A phenylalanine, with isoleucines and a leucine for company, gives this helical site a greasy patch amid many charged side chains. The target is a polymerase beta nucleotidyltransferase domain-containing protein from Bacillota, possibly just one domain of it, and the binder is a 63-residue helical minibinder. Every structure and binding effect here is computed, with nothing measured.

Target sequence: MAATGELEKHKKEKLFALFRNNNILAVYLFGSRADGTAFADSDYDFGILLRETPALEKASSIMMEIQDEAAKILNCKIDVVVLNTATIEQKFLIISRGLLLFSEDDNLRTDFEDVTIRDYLDFKPFLDAYRRDVREAIKAGEFYA

Starting binder: SRKEKRYREILAEFKKLGKIDEEQFENYAALFFRDRDLFRRIVGILVERSGSPKIAEEAEEIQ

Predicted complex (target, then binder):
């Protein structure tokens, strides 16, 4: 079952109505509330997936709506990431380490996830090499200080 | 459990082949219990890319 088991039923119903009213395909909970390190007043971090990649203005409008309305429901600050335009690494981390909170169409959602998995596995070796090069450059600078 | 041991062996083989690193190994192993569907899809993509009939047979047994 989804991570919503700890939320009161009426809060879950309000959240799901909010998500449906905004035509959201899926929502993942991530961050401290997903990894068990949250306090009572910690932020909720939501990764939201839309059916189609939105224009920049539309993405901002949806983010603001979800942040504002979910904050009223949960009585906590809400931070939203729009997965459609997130970085490859951010998409993968949210999908693989987050908890699925809401899903309107499992087939479309898993199609997005599979593309993200493929992209991440292709991208990670390049990201690792870059990060290694940066670390080695820092160590080399220390030798010359 | 026996299924968990088999999954970890398959993931360890991917790590040995350089297809995943240590952090990926631990995260994916933990995923088996949290989201088995996502776990199966990640392993399926890794198997597809390996080109190994032996690994493909082992992954199928996890199903």
């Amino acid at each position: 079952m989804a991570a919503t088991g700890e939320l009161e039923k009426h809060k879950k119903e309000k959240l799901f109505a909010l998500f449906r009213n905004n035509n959201i395909l899926a929502v993942y909970l991530f961050g401290s509330r997903a990894d068990g390190t949250a306090f009572a007043d910690s932020d909720y971090d939501f990764g939201i997936l839309l059916r189609e990649t939105p224009a920049l203005e539309k993405a901002s409008s949806i983010m603001m709506e979800i942040q504002d309305e979910a904050a009223k429901i949960l009585n906590c600050k809400i931070d939203v990431v729009v997965l459609n335009t997130a970085t490859i690494e951010q998409k993968f981390l949210i999908i693989s380490r987050g908890l699925l909170l809401f899903s309107e169409d499992d087939n479309l959602r898993t199609d997005f996830e599979d593309v993200t998995i493929r992209d991440y596995l292709d991208f990670k070796p390049f990201l690792d090499a870059y990060r290694r090069d940066v670390r080695e450059a820092i160590k080399a600078g220390e030798f010359y200080a | 459990s026996r299924k968990e041991k088999r999954y970890r062996e398959i993931l360890a083989e991917f790590k040995k082949l350089g297809k995943i690193d240590e952090e990926q190994f631990e995260n994916y192993a933990a995923l088996f219990f949290r989201d088995r569907d996502l776990f199966r899809r990640i392993v399926g993509i890794l198997v597809e890319r390996s080109g190994s009939p032996k690994i493909a047979e082992e992954a199928e047994e996890i199903q």

All changes are in the binder, and residues numbered above 63 belong to the target. At the start, binder Tyr28, Leu38, Ile42, Ile45 and Leu46 cover the patch formed by target Phe92, Ile95, Ile117 and Leu121. Around it, binder Asp21, Glu23, Arg41, Glu48 and Arg49 form salt bridges. Each round is compared with the parent sequence, meaning the best design so far.

## Round 1

Asn27Ala with Leu38Val underperforms badly in silico, leaving no reliable binding pose. In the parent sequence, Asn27 on helix 2 only grazes target Arg97, while Leu38 on helix 3 rests against Ile95 and Ser96. Valine is shorter and less suited to a helix, so it is the likelier culprit, though the pair cannot be separated.

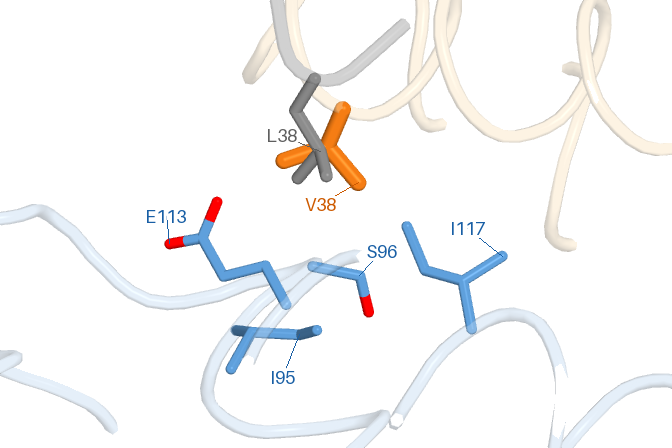
Leu38Val near target Ile95, Ser96, Glu113 and Ile117, with the old side chain gray, the new one orange and target residues blue. Here and below, any dashes link polar atoms that lie close in one sampled model; only those that persist from model to model count as bonds in the text.

## Round 2

Arg41Ser and Ile45Trp, both on helix 3, are far inferior by the score, and the binder finds no convincing placement. Arg41 normally forms salt bridges to target Glu113 and Asp114, and Ile45 lies on Ile117 and Arg118. Serine gives up the charge pairing, while tryptophan may be too bulky.

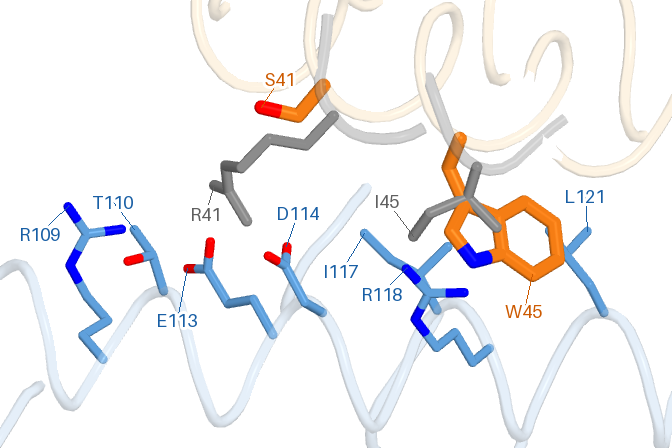
Ile45Trp and Arg41Ser, laid onto the parent's pose, near target Glu113, Asp114, Ile117 and Arg118.

## Round 3

Lys5Ala plus Gly44Ala is predicted to be helpful and becomes the parent sequence. Neither position holds a steady target contact, before or after. Elsewhere, Asn27 gains a hydrogen bond to target Ser96, while Leu38 stops packing against that serine. Alanine favors helices much more than glycine does, so a steadier helix 3 is one possible explanation.

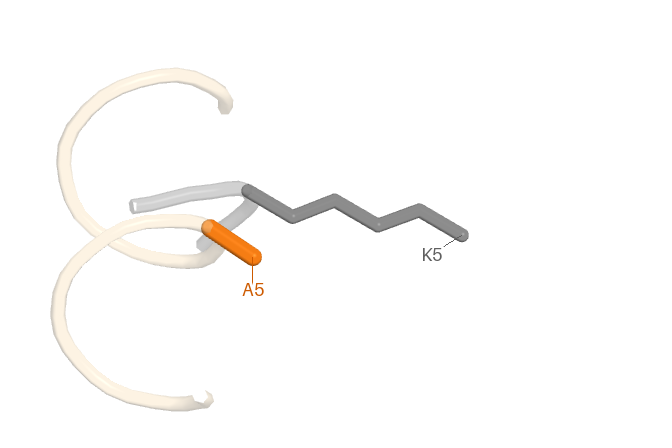
Lys5Ala, with no target residue close enough to draw.

## Round 4

With Asn27Glu, Tyr28Phe and Asp35Asn, the binder outperforms its parent in silico, and all three are carried forward. Glu27 trades the hydrogen bond to target Ser96 for one to Tyr120, and packs against Phe92 and Tyr120. Tyr28 lay against Phe92 alone, whereas Phe28 also reaches Tyr120 and Leu121, perhaps because a ring without a hydroxyl settles more easily among hydrophobic neighbors.

In the loop, Asn35 now brushes Ile95 and Ser96, and binder Glu23 switches its salt bridge from Arg97 to Lys124. The credit belongs to the set as a whole.

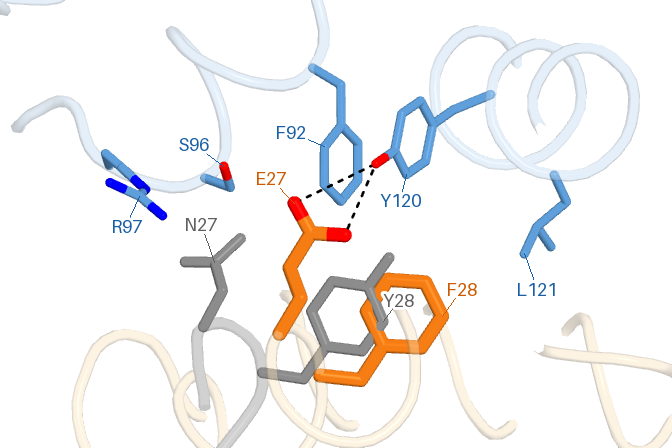
Tyr28Phe and Asn27Glu near target Phe92, Ser96, Tyr120 and Leu121.

## Round 5

Glu23Lys with Arg41Tyr is predicted to be very harmful, and no trustworthy complex emerges. Lysine would put a positive charge beside target Lys124, the former partner of Glu23. Tyrosine cannot replace the salt bridges from Arg41 to Glu113 and Asp114. Either loss could be responsible.

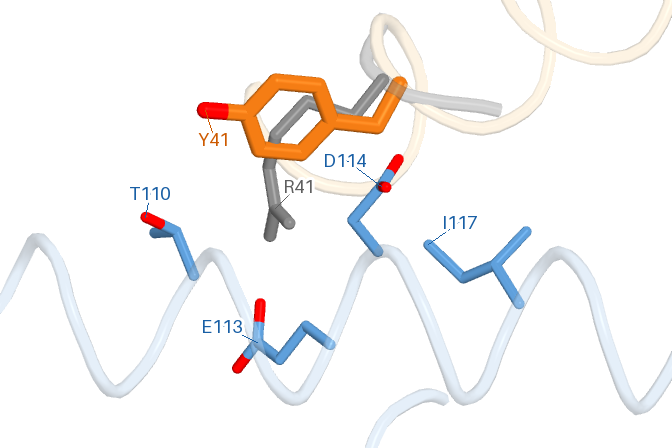
Arg41Tyr near target Thr110, Glu113, Asp114 and Ile117.

## Round 6

The combination of Phe28Val, Arg34Glu and Ile45Tyr falls far below the parent sequence by the score. Some contacts look attractive: Glu34 exchanges a hydrogen bond to the target Ser96 backbone for a salt bridge with Arg97, and Tyr45 hydrogen-bonds to Asp122. But Tyr45 leaves Ile117, Val28 loses the packing on Phe92, Tyr120 and Leu121, and binder Asp21 lets go of Lys124. New polar contacts apparently cannot pay for these losses.

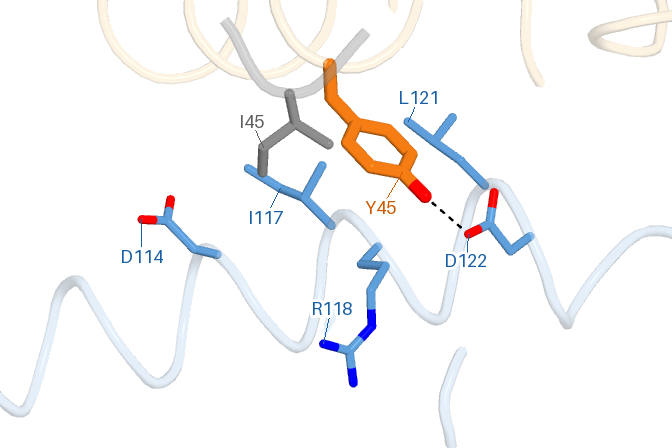
Ile45Tyr near target Ile117, Arg118, Leu121 and Asp122.

## Round 7

Phe25Ile, Glu27Asn and Leu38Phe together underperform by a wide margin in silico. Position 25 has no steady target contact either way. Phe38 keeps the leucine's partners and adds Phe92 and Glu113, but Asn27 loses the glutamate's hold on Phe92 and Tyr120. That loss may outweigh the extra packing, or the larger ring may crowd the interface.

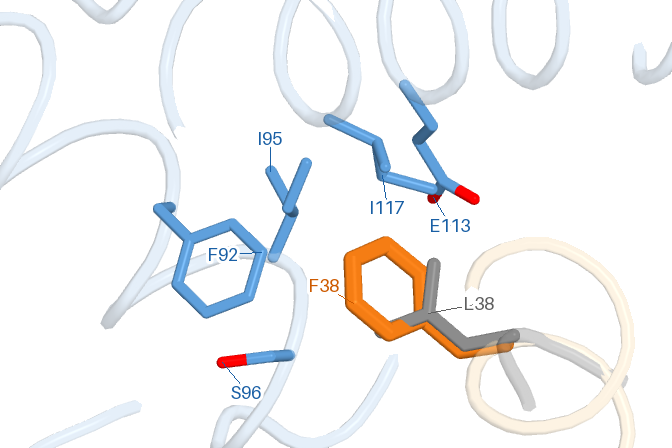
Leu38Phe among target Phe92, Ile95, Ser96, Glu113 and Ile117.

## Round 8

Asp21Lys, Arg41Gly and Ile45Val make a far inferior design by the score, with no dependable pose. The first reverses a loop charge that pairs with target Lys124. The second removes the side chain serving Glu113 and Asp114, and the third trims the one covering Ile117. Glycine and valine may also weaken helix 3.

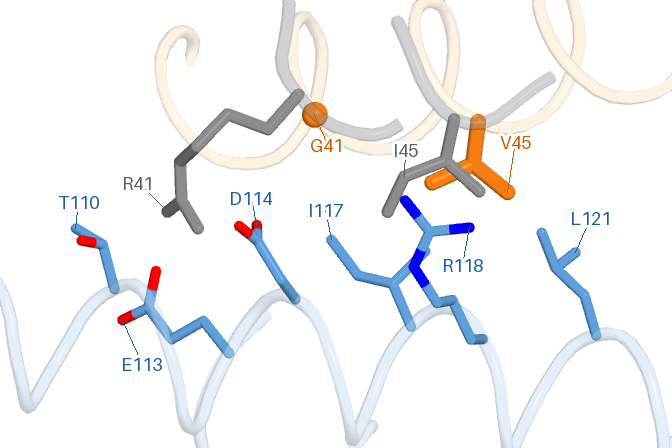
Ile45Val and Arg41Gly near target Glu113, Asp114, Ile117 and Arg118.

## Round 9

For Glu27Gln with Arg49Ser, the predicted harm is large. Gln27 still touches target Phe92 but loses both packing and hydrogen bonding with Tyr120, perhaps because an amide is a weaker acceptor than a carboxylate. On helix 3, Ser49 is too short and lacks the charge to keep the salt bridge with Asp122.

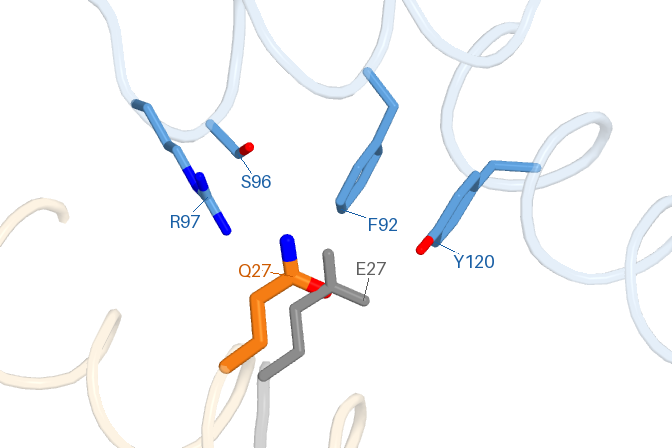
Glu27Gln near target Phe92, Ser96, Arg97 and Tyr120.

## Round 10

A binder carrying Ile20Leu, Glu23Asp and Leu31Phe strongly underperforms in silico. Leu20 gives up a faint touch on target Leu121, and the shorter Asp23 no longer reaches Lys124. Phe31, on helix 2, spreads from Ser96 onto Phe92 and Arg97, while binder Glu27 loses its packing on Phe92 and Tyr120. The new ring may be displacing a useful neighbor.

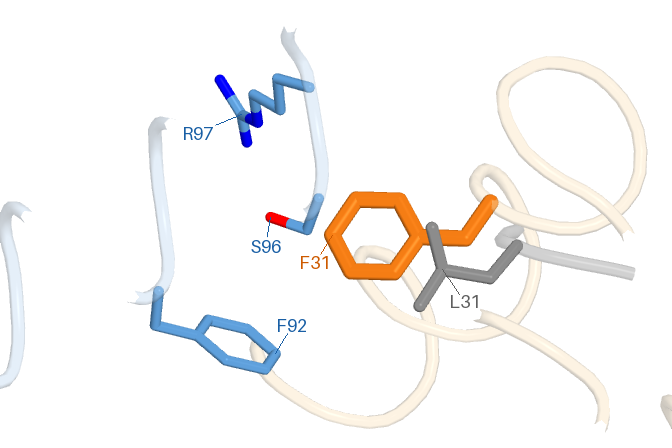
Leu31Phe near target Phe92, Ser96 and Arg97.

## Round 11

Asn35Tyr and Glu48Asp are predicted to do considerable harm. Tyr35 swaps light contact with target Ile95 and Ser96 for a hydrogen bond to Glu113, while Asp48 on helix 3 loses the salt bridge to Arg118. As at position 23, keeping the charge seems insufficient when the side chain is shortened.

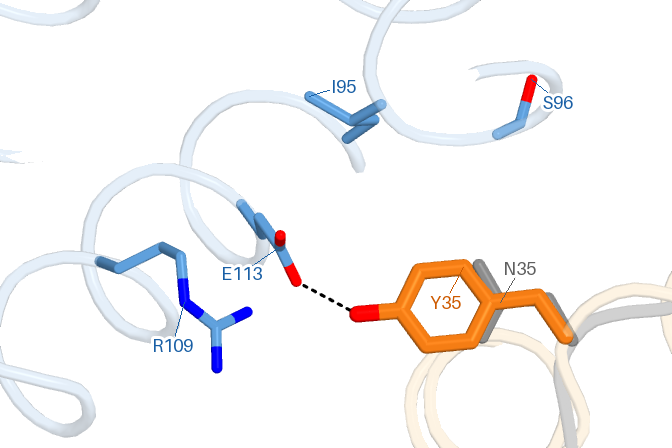
Asn35Tyr near target Ile95, Ser96, Arg109 and Glu113.

## Round 12

By the score, Arg34Tyr with Arg49His is greatly inferior. Tyr34 packs against and hydrogen-bonds to target Arg97, removing a like-charge pairing but giving up the bond to the Ser96 backbone. His49, shorter than arginine and mostly neutral, loses Asp122. That broken salt bridge is shared with round 9, which makes it a reasonable suspect.

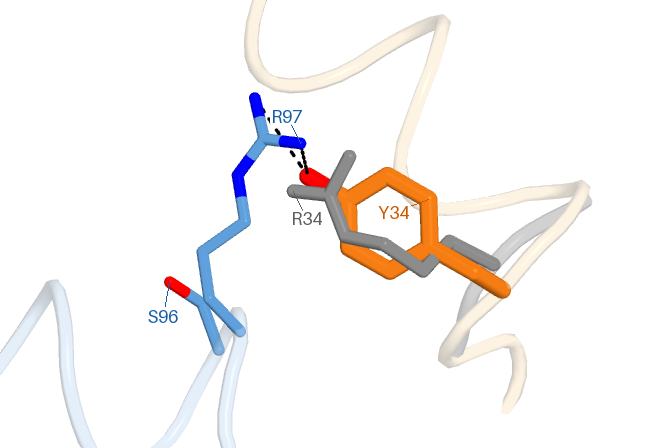
Arg34Tyr beside target Ser96 and Arg97.

## Round 13

Phe28Tyr paired with Ile42Phe underperforms heavily in silico. On helix 3, Phe42 retains target Phe92 and Ile117 and adds Leu121. Tyr28, however, leaves Phe92 and only skims Tyr120, Leu121 and Lys124, while binder Asp21 and Glu23 both lose their salt bridges to Lys124. The added bulk may be levering helix 2 away.

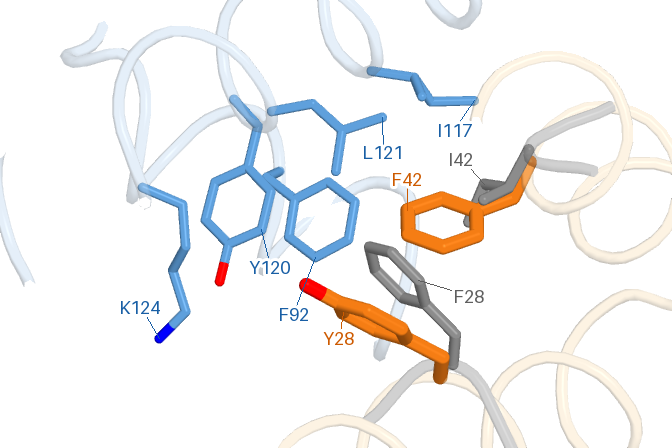
Ile42Phe and Phe28Tyr near target Phe92, Ile117, Tyr120, Leu121 and Lys124.

## Round 14

Arg41Glu plus Ile42Thr is predicted to be severely harmful, yielding no credible binding arrangement. Glutamate would face the acidic target residues Glu113 and Asp114. Threonine would put a smaller, polar side chain where isoleucine packs against Phe92 and Ile117. Both are plausible causes.

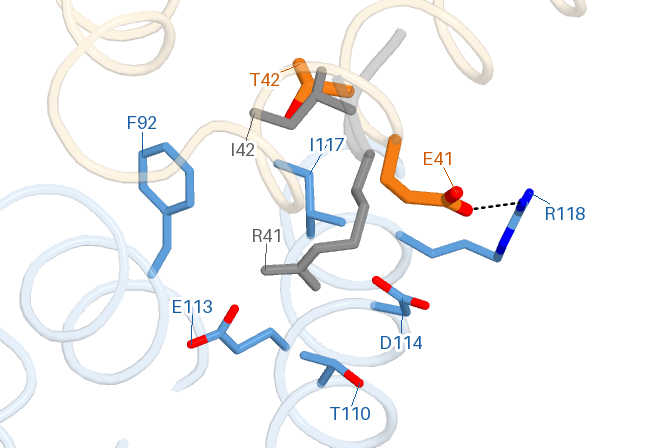
Arg41Glu and Ile42Thr near target Phe92, Glu113, Asp114 and Ile117.

## Round 15

Phe28Val, Arg41Ser and Ile45Gln are inferior by the score, plainly but less drastically. Val28 again loses its target contacts, and Ser41 merely grazes Asp114 and Ile117. Gln45 stays on Ile117 and hydrogen-bonds to the backbone of Asp114 and Arg118, which may soften the damage. A pose survives here without Arg41, so losing that arginine does not always abolish the modelled complex.

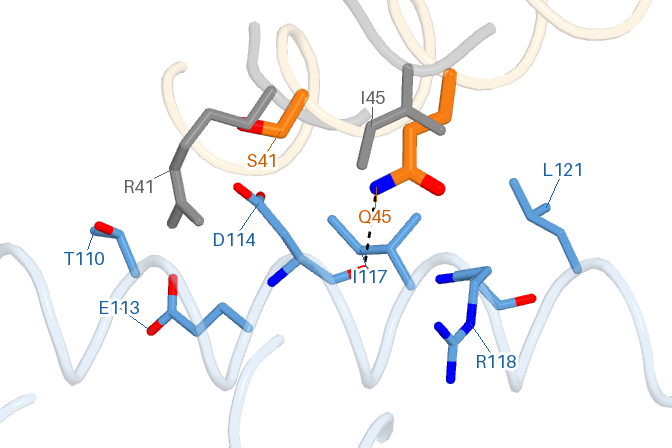
Ile45Gln and Arg41Ser near target Glu113, Asp114, Ile117 and Arg118.

## Round 16

With Leu38Arg and Arg49Tyr, the design underperforms sharply in silico and cannot be placed with confidence. Arginine would bring a charge into the largely hydrophobic spot that leucine fills against target Ile95, Ser96 and Ile117. Tyrosine at 49 cannot form the salt bridge to Asp122.

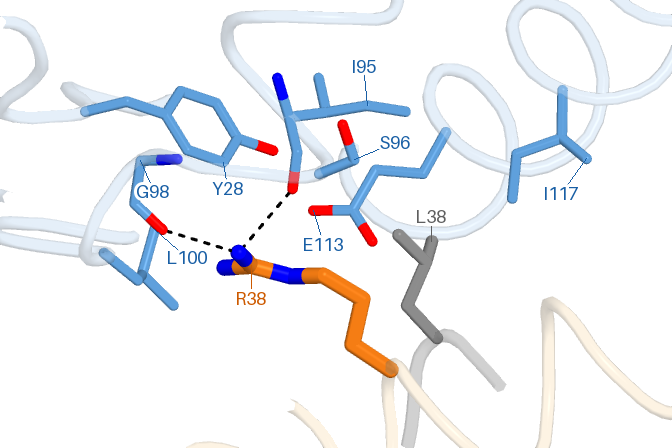
Leu38Arg near target Ile95, Ser96, Glu113 and Ile117.

## Round 17

Lys19Leu and Phe39Leu outperform the parent sequence in silico and are kept. Neither loop position 19 nor helix 3 position 39 steadily touches the target, before or after. Binder Arg49 gains packing on Leu121, and Arg34 loses its hydrogen bond to the Ser96 backbone. These contacts do not clearly explain the gain, which may come from the binder's own packing.

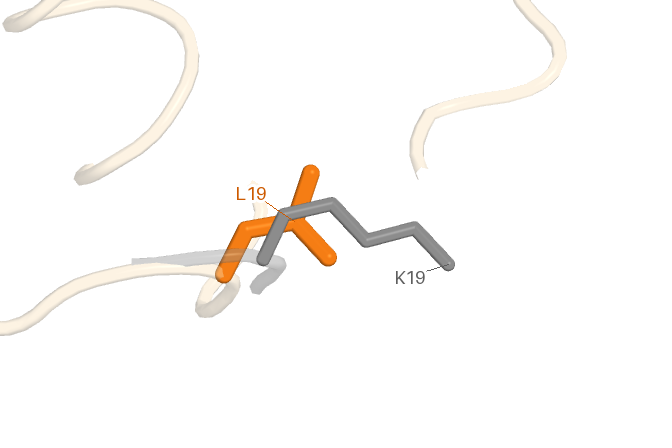
Lys19Leu, with no target residue near enough to show.

## What the predictions favor

The best design comes from round 17 and combines Lys5Ala, Lys19Leu, Asn27Glu, Tyr28Phe, Asp35Asn, Phe39Leu and Gly44Ala. It is far superior to the start by the score, and its interface is confidently predicted.

Final binder: SRKEARYREILAEFKKLGLIDEEQFEEFAALFFRNRDLLRRIVAILVERSGSPKIAEEAEEIQ

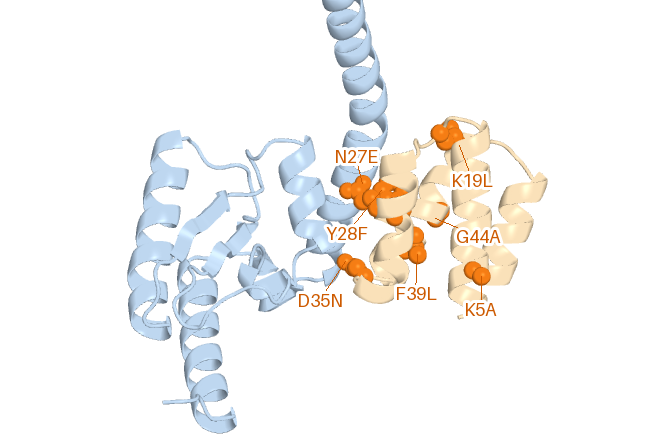
The final complex, with the target pale blue, the binder pale orange and side chains that differ from the start as orange spheres.

Since changes always come in groups, preferences at single positions are inferences. At the center, the predictions favor Phe28 against target Phe92, Tyr120 and Leu121, with Glu27 alongside bonding to Tyr120. Medium-sized aliphatic side chains at binder positions 38, 42, 45 and 46 cover Ile95, Phe92, Ile117 and Leu121.

Around that core, they favor complementary charges with enough reach: Arg41 for target Glu113 and Asp114, Glu48 for Arg118, Arg49 for Asp122, and Asp21 and Glu23 for Lys124. Positions off the interface, such as 5, 19, 39 and 44, are also worth exploring.

The changes to avoid are those that shorten, neutralize or reverse the salt-bridging residues, shrink the core side chains or make them polar, or force new aromatic rings into positions 31, 38, 42 and 45. Such rings can add contacts, yet every design carrying one is predicted to fare much worse.